Interviewer: How does a binder cover a site where hydrophobic side chains, which favor burial, lie among charges that need water or a partner? Our target is a DUF3850 domain-containing protein from Alteromonadaceae, and the binder is an antibody Fv.

The target sequence is: MQSGITRFTQVGDWIFEVKMVRALRVEKYGQPYDAVSTLTANGDNLYIDTQLTRQHNELSREDCMAFYEFARQLEMKQIQYDKLRNGERQSRIVEIVENQRPRAQVHLARVK

The starting binder is: VH: EVQLVQSGAEVKKPGESLKISCKGSGYTFTSFYIGWVRQMPGKGLEWMGIIYPGNSDTRYSPSFQGQVTISADKSITTAYLQWSSLKASDTAMYYCARKEGLFVPSDFDLWGQGTLVTVSS VL: DIVMTQTPLSSPVTLGQPASISCRSSQSLTYADFGSWFSWLQQRPGQPPRLLIYEASNRESGVPDRFSGSGAGTDFTLKISRVEAEDVGVYYCMQYYEYPYTFGGGTKVEIK

Predicted structure:
């Protein structure tokens, strides 16, 4: 798995959890970006709670593929996002097919 | 009521300029794209381009790049389609339509009534 | 550009009988559970286009349940289970998978 992204890091008696991610569409970090999104990890669900673009490119299929691949690497089971349709909010789910296999039961041990 | 209301029919001569309008009401205008679609007499639909009034970003179909200008004035919730020099071949019905601009692309869920433009010598 | 090919060009139908309209795209319009970036439009005589089906299979609000959409990838179908007089008009498929957005050539439904 070491090509993936570590969600949990133990340091002493603490477990640090990656909970929020800021996604930037940019050629190189530190340069002007043309899109930004905030992602929240809730268990195995990656929620896309904010998306802003600076240019007329709404998220393309390549952008959707990038978010899918990121969720796969973070070992998420699904992506959730909201879509407004005629003033009506609809929750949408995208399953991460590669991560749907049963995992061995893992209980995070208490340190000490 | 959520609606797109377009300006009235136009009769023009070749070489004249024209700017037609599409006014959105009943919704947050800056949160949706406005697209323009041409329908030549007896023909199908052609996507001309799109604008996001929230930041004025504009995209044109290659077939219309340089042929028209799409703009918006968000203070009066209005999008525009304009020609600097009309041709007889610009005779058509022109529709505006909106689409949600959030995250995963959507299609056009609301259409204006159309503006008939007739260009004849 | 993605080419959208509709068949038939004209569909004369006896009142109360079904109609079926096909649309084929030059490339897949579907990605994972993000779905299909494909819609069906209706244009009644003298009227603007009206959205009928979005994301290949979802009826827009206010569209009668005699209209149904199906398909994925490159092949999509619109069915009218029992054609009524008000269904006369031209039906267009549309892709919003990538710019420039493109339409099928249209299918005229008429009562014979």
């Amino acid at each position: 798995m070491q090509s993936g992204i570590t969600r949990f890091t133990q340091v002493g008696d603490w477990i640090f959890e990656v909970k929020m991610v800021r996604a930037l569409r940019v050629e190189k970090y530190g340069q002007p970006y043309d899109a930004v999104s905030t992602l929240t990890a809730n268990g195995d669900n990656l929620y896309i709670d904010t998306q802003l673009t600076r240019q007329h490119n709404e998220l393309s299929r390549e952008d959707c593929m990038a978010f899918y691949e990121f969720a796969r690497q973070l070992e998420m089971k699904q992506i959730q996002y909201d879509k407004l349709r005629n003033g009506e909010r609809q929750s949408r789910i995208v399953e991460i097919v590669e991560n749907q296999r049963p995992r061995a039961q893992v209980h995070l041990a208490r340190v000490k | 009521e959520v609606q797109l209301v377009q300006s009235g029919a136009e009769v023009k001569k070749p070489g004249e300029s024209l700017k037609i309008s599409c006014k959105g009401s009943g919704y947050t205008f800056t949160s949706f794209y406005i697209g323009w679609v041409r329908q030549m007499p007896g023909k199908g639909l052609e996507w001309m381009g799109i604008i996001y009034p929230g930041n004025s970003d504009t995209r044109y179909s290659p077939s219309f790049q340089g042929q028209v200008t799409i703009s918006a004035d968000k203070s009066i919730t209005t999008a525009y389609l304009q020609w600097s020099s009309l041709k007889a071949s610009d005779t058509a019905m022109y529709y505006c339509a909106r689409k949600e601009g959030l995250f995963v692309p959507s299609d056009f869920d609301l259409w204006g009534q159309g503006t008939l433009v007739t260009v004849s010598s | 550009d993605i080419v959208m090919t509709q068949t038939p060009l004209s569909s004369p139908v006896t009142l109360g009988q079904p109609a079926s309209i096909s649309c084929r795209s030059s490339q897949s319009l579907t990605y994972a559970d993000f779905g299909s970036w494909f819609s069906w439009l209706q244009q009644r005589p003298g009227q603007p286009p009206r959205l009928l089906i979005y994301e290949a299979s979802n009826r827009e609000s206010g569209v009668p349940d005699r209209f149904s959409g199906s398909g994925a990838g490159t092949d999509f179908t619109l069915k009218i289970s029992r054609v009524e007089a008000e269904d006369v008009g031209v039906y267009y498929c549309m892709q919003y998978y990538e710019y420039p957005y493109t339409f099928g050539g249209g299918t005229k439904v008429e009562i014979k």

Designer: Every structure and outcome here is predicted, with no binding measured. Binder residues are labelled heavy or light and numbered sequentially along each chain, without an antibody scheme. Each variant is compared with the parent, the best design so far.

Interviewer: Is the variant with heavy R59S, heavy S106G and light E55S a stronger or weaker binder?

Designer: Weaker, as predicted. In the parent, heavy S106 hydrogen-bonds to target K83, light E55 pairs with target K83 and R92, and heavy R59 has no consistent partner. The variant cannot be placed reliably, perhaps because those basic target residues lose polar partners.

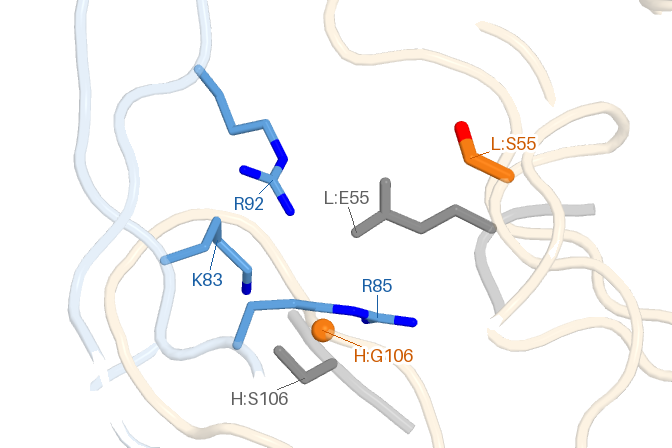
Light E55S and heavy S106G are shown with old side chains gray, new ones orange, and target K83, R85 and R92 blue. The close-ups each come from a single predicted structure, whose polar contacts are dashed; some don't hold up in repeat predictions, and the text doesn't count them.

Interviewer: Would you expect heavy I50Q, light Y31T and light E60S to help engagement?

Designer: No, they should hinder it greatly, and no dependable binding mode emerges. Threonine lacks the ring that light Y31 lays against target M65 and Y68, and serine cannot replace the light E60 salt bridge to target R85. Heavy I50 has no regular contact to lose.

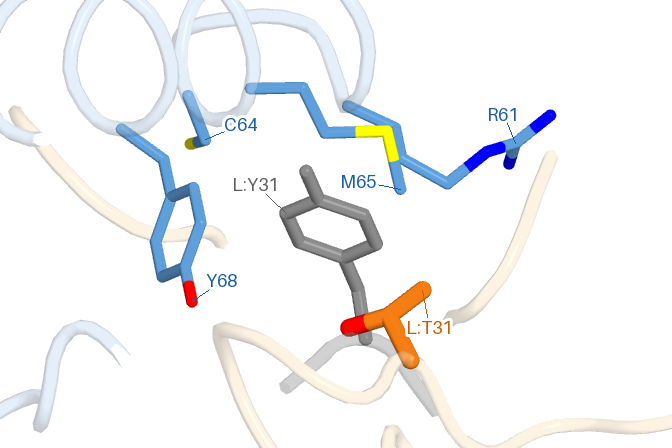
Light Y31T appears beside target C64, M65 and Y68.

Interviewer: Is heavy D57N with heavy F103V and light E60V better, worse or the same?

Designer: Worse in the prediction, with an uncertain placement. Valine may underfill the space heavy F103 occupies against target I48, Q51, L59, F67 and Y81. The charge facing target R85 also goes, while heavy D57 has no steady partner in this parent.

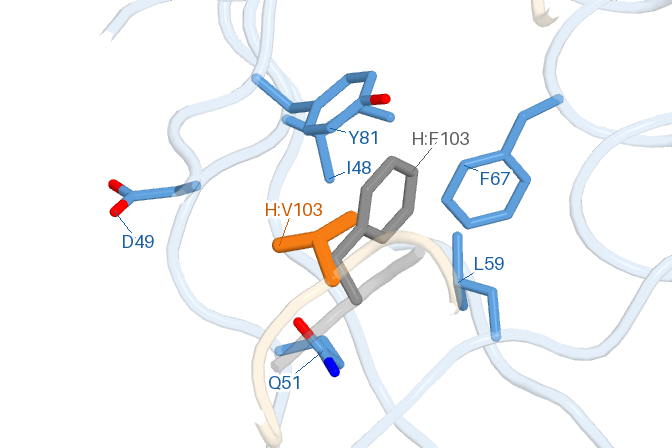
Heavy F103V is shown among target I48, L59, F67 and Y81.

Interviewer: Would you label light D33R with light F34L a gain, a loss or neutral?

Designer: A large predicted loss, without a trustworthy complex. Light D33 hydrogen-bonds to the target E95 backbone, and light F34 rests against target C64, Y81 and V94. Arginine might seem suited to that nearby glutamate, but losing the short hydrogen-bond acceptor or the aromatic ring may cost more.

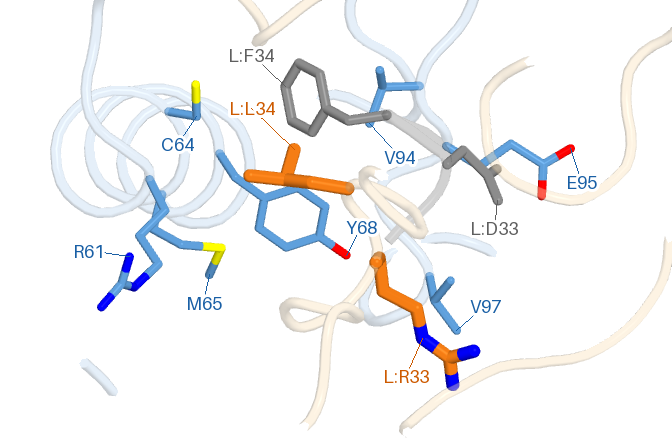
Light D33R and F34L appear with target C64, Y68, V94 and E95.

Interviewer: What is the effect of heavy S106Q, light F34A and light E60Q?

Designer: Negative, and strongly so in the model, which finds no convincing arrangement. Alanine removes the light F34 ring from its hydrophobic neighbors. The glutamines lengthen the partner of target K83 and neutralize a partner of target R85, so any of these could contribute.

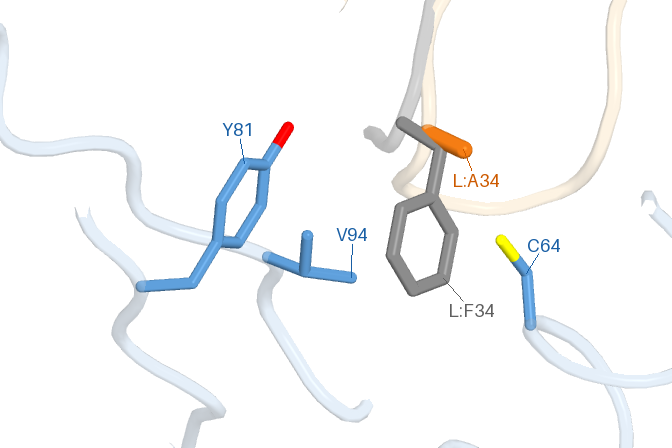
Light F34A is overlaid on the parent's pose near target C64, Y81 and V94.

Interviewer: Does heavy L102G with light A32K make a stronger or weaker binder?

Designer: Stronger, by prediction, and this becomes the parent. Heavy L102 has no steady contact, whereas glycine there forms a backbone hydrogen bond with target L59, perhaps through greater flexibility in CDR-H3. Light K32 keeps alanine's contact with target Y68 and adds a salt bridge to target E98. Heavy Y52 and heavy D57 gain hydrogen bonds to target N57 and H56, though some packing elsewhere is lost.

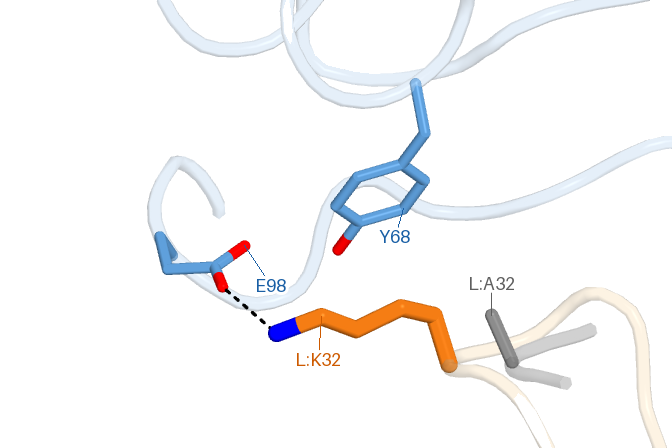
Light A32K is shown with target Y68 and E98.

Interviewer: Should heavy G102P and heavy S106G help the binder engage?

Designer: No, they should hinder it. Proline touches target N57, but the bond to target L59 disappears, plausibly because proline has no backbone NH and bends less freely. Heavy G106 gives up serine's hydrogen bond to target K83, and the new bonds to target H56 and N57 also go.

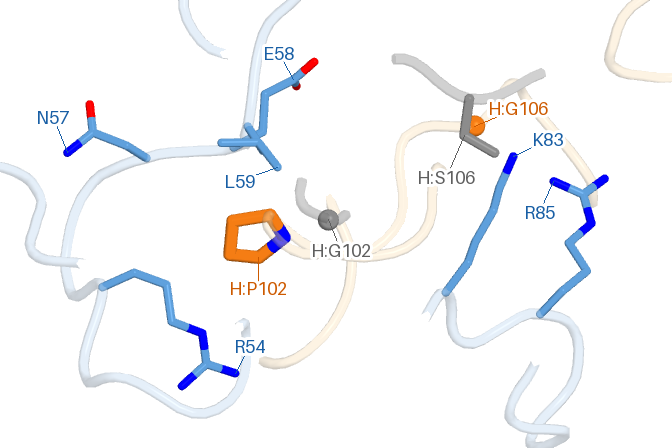
Heavy G102P and S106G appear with target N57, L59 and K83.

Interviewer: Is heavy F103W with light E55W better than the parent, worse or the same?

Designer: Worse, as computed. Heavy W103 still meets target I48, F67 and Y81 but loses target L59 and C64, suggesting that the larger ring fits differently. Light W55 lies against target K83 and R92 without glutamate's salt bridge to the latter.

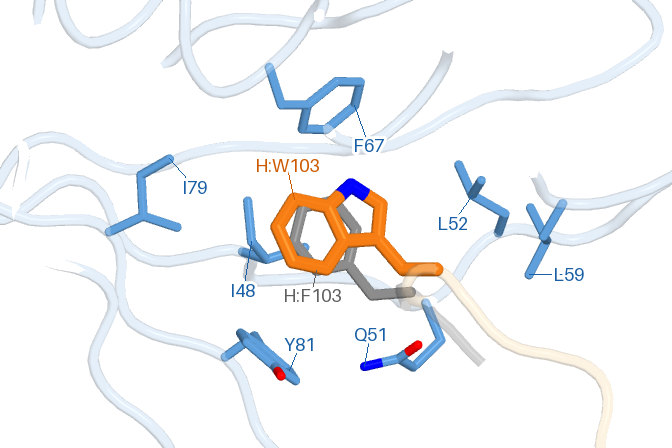
Heavy F103W is shown among target I48, L59, F67 and Y81.

Interviewer: Gain, loss or neutral for heavy N55D with light K32G?

Designer: A large predicted loss, with no reliable geometry. Heavy N55 hydrogen-bonds to the target Q55 backbone, which aspartate may fail to do without an amide donor. Glycine removes the lysine side chain that reaches target Y68 and E98.

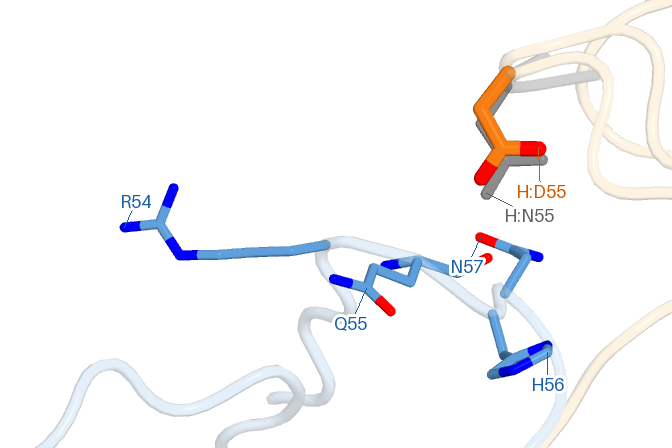
Heavy N55D is overlaid on the parent's pose near target Q55, H56 and N57.

Interviewer: What is the effect of light Y31S and light K32D, briefly?

Designer: Strongly negative in the prediction. The binder's position is unresolved, but serine lacks the ring that meets target M65 and Y68, and aspartate could repel target E98 where lysine attracts it.

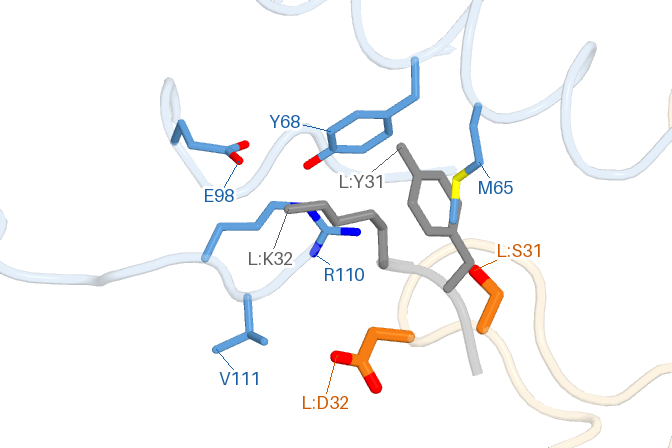
Light Y31S and K32D appear with target M65, Y68 and E98.

Interviewer: Is light Y31F with light Y99K stronger or weaker?

Designer: Neither, it is predicted about on par, so the parent stays. Phenylalanine preserves the contacts with target M65 and Y68, suggesting that the ring matters more than the hydroxyl. Light K99 pairs with target E58 where tyrosine has no steady partner, but hydrogen bonds to target H56 and N57 are lost.

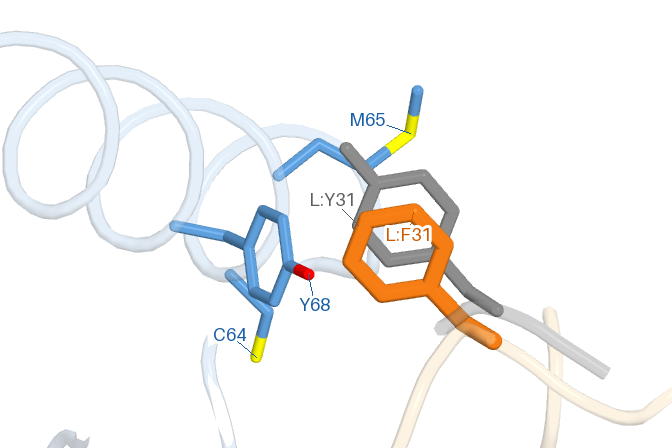
Light Y31F is shown beside target C64, M65 and Y68.

Interviewer: Would you expect heavy K99R, heavy F103I and light Y97F to help?

Designer: Yes, they should, and all are carried forward. Heavy R99 keeps the salt bridge to target E58. Heavy I103 retains target I48, L59 and Y81, loses target C64 and F67, and adds a backbone hydrogen bond to target L59, so fit may matter more than bulk. Light F97 stays against target R61 without the earlier hydrogen bond.

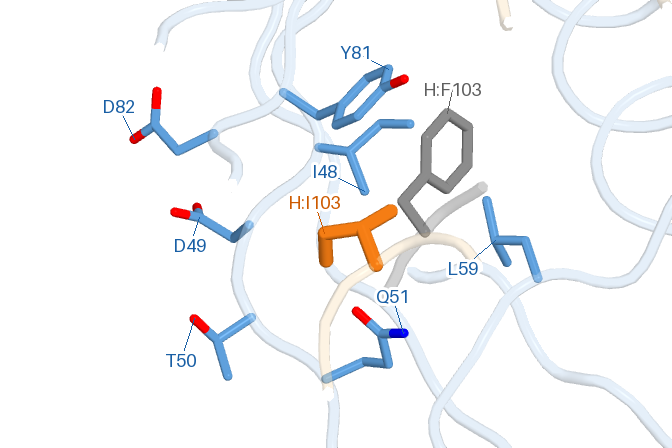
Heavy F103I appears among target I48, L59 and Y81.

Interviewer: Are light Y31H, D33T and Y54N together better, worse or the same?

Designer: Far worse in the model, and the binder shifts. Light H31 keeps target M65 and Y68 but loses target C64, while light N54 scarcely reaches target R85, which tyrosine leans on. Light T33 keeps the backbone bond to target E95 and removes a like charge, but loses target V94. Heavy I103 also loses its bond to target L59, suggesting that the disturbance spreads.

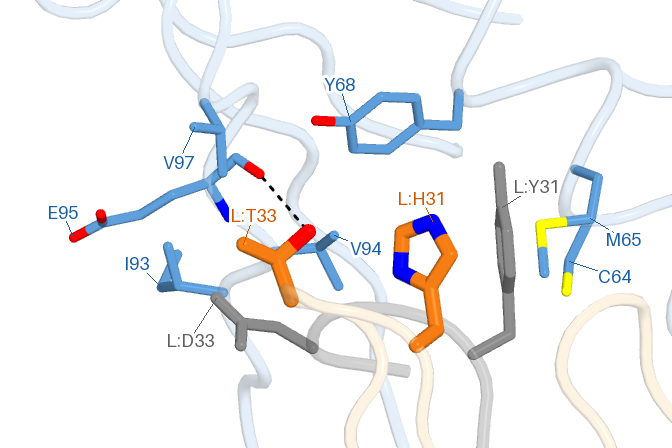
Light Y31H and D33T are shown with target M65, Y68, V94 and E95.

Interviewer: How would you label heavy D57G with light K32G?

Designer: A large computed loss. Heavy D57 touches target Q55 and bonds to the target H56 backbone, whereas glycine only grazes the former. Light G32 loses contact with target Y68. Trimming these side chains probably loosens the hold on both a loop and a helix.

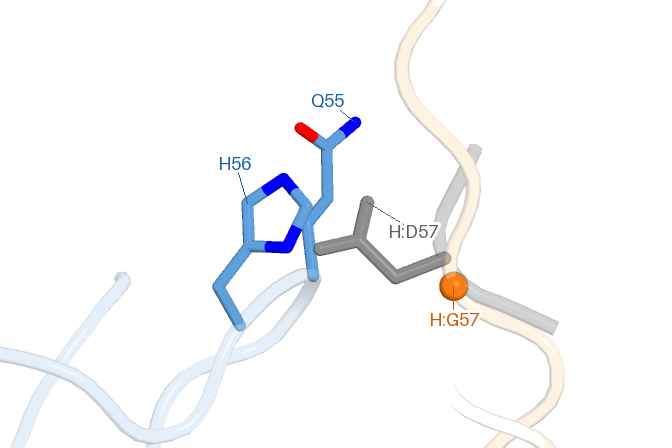
Heavy D57G appears beside target Q55 and H56.

Interviewer: What do light K32W and light E60Y do for binding?

Designer: Negative, by a wide predicted margin, and no credible placement results. Tryptophan may be too bulky where lysine meets target Y68, and tyrosine cannot keep the salt bridge to target R85.

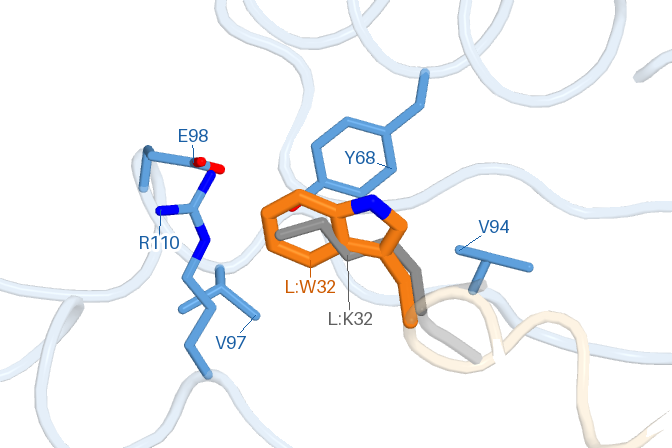
Light K32W is shown with target Y68, V97 and E98.

Interviewer: Is the variant with heavy I103S, V104I and S106G stronger or weaker?

Designer: Weaker, as modelled. Heavy S103 keeps the backbone bond to target L59 but loses the packing against target I48, L59 and Y81, a likely cost of a small polar side chain. Heavy I104 keeps target Y81 and adds target L59, apparently without compensating. Heavy position 106 makes only glancing contact either way.

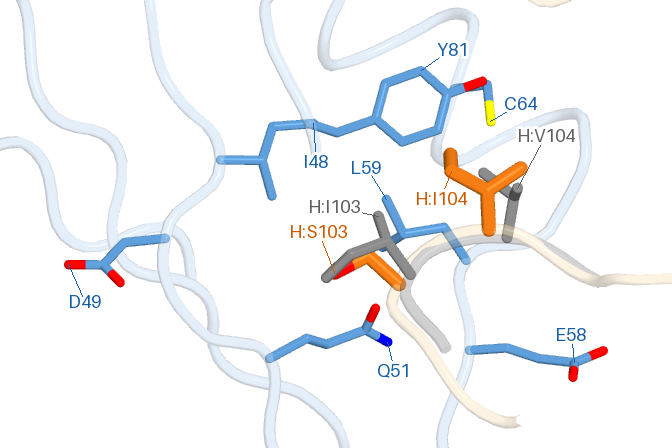
Heavy I103S and V104I appear with target I48, L59 and Y81.

Interviewer: Would heavy E100V and light F97Y help engagement?

Designer: Yes, they should, and both are kept. Heavy E100 lies against target L84 without a salt bridge, while valine lies against target R85, perhaps sparing the cost of burying a charge. The restored light Y97 adds a hydrogen bond to its contact with target R61. Heavy F32 now meets target L84, and heavy Y33 and heavy Y52 bond to target N57, though heavy I103 loses target Y81.

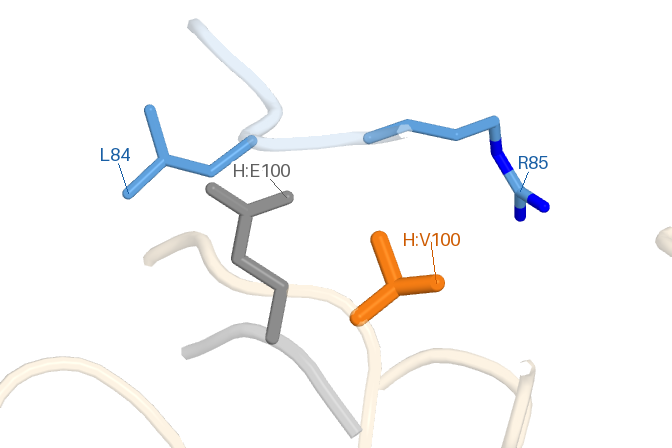
Heavy E100V is shown near target L84 and R85, with the old binder overlaid on the new pose.

Interviewer: Which design ranks best overall?

Designer: The one carrying heavy K99R, E100V, L102G and F103I with light A32K. It is predicted to be far better than the start, with moderate confidence in its interface.

Its sequence is: VH: EVQLVQSGAEVKKPGESLKISCKGSGYTFTSFYIGWVRQMPGKGLEWMGIIYPGNSDTRYSPSFQGQVTISADKSITTAYLQWSSLKASDTAMYYCARRVGGIVPSDFDLWGQGTLVTVSS VL: DIVMTQTPLSSPVTLGQPASISCRSSQSLTYKDFGSWFSWLQQRPGQPPRLLIYEASNRESGVPDRFSGSGAGTDFTLKISRVEAEDVGVYYCMQYYEYPYTFGGGTKVEIK

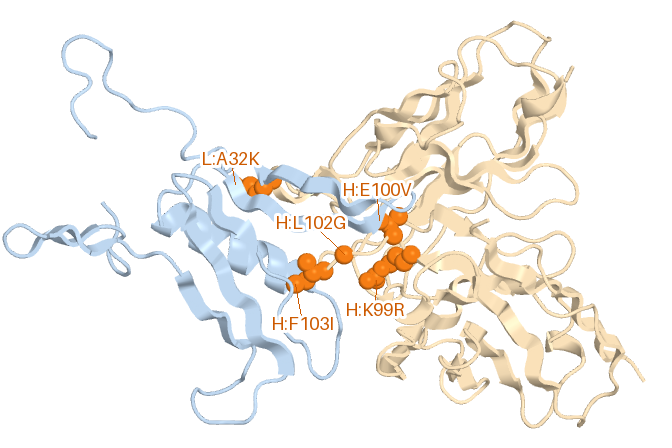
The whole complex shows the target in pale blue, the binder in pale orange, and side chains that differ from the start as orange spheres.

Interviewer: What does this target want from a binder?

Designer: Every variant combines substitutions, so individual preferences are inferred. In CDR-H3, the predictions favor valine at heavy 100, glycine at heavy 102, and a medium-sized hydrophobic residue at heavy 103 beside target L59. In CDR-L1, they favor six-membered aromatic rings at light 31 and 34 against the target helix, and lysine at light 32 for target Y68 and E98.

Around these, they favor complementary polar groups: a base at heavy 99 for target E58, acids at light 55 and 60 for target K83, R92 and R85, aspartate at heavy 57 for target H56, and tyrosine at light 97 for target R61. They disfavor variants that shrink those rings, remove those acids, replace light K32, put proline at heavy 102, or make heavy 103 very small or very bulky.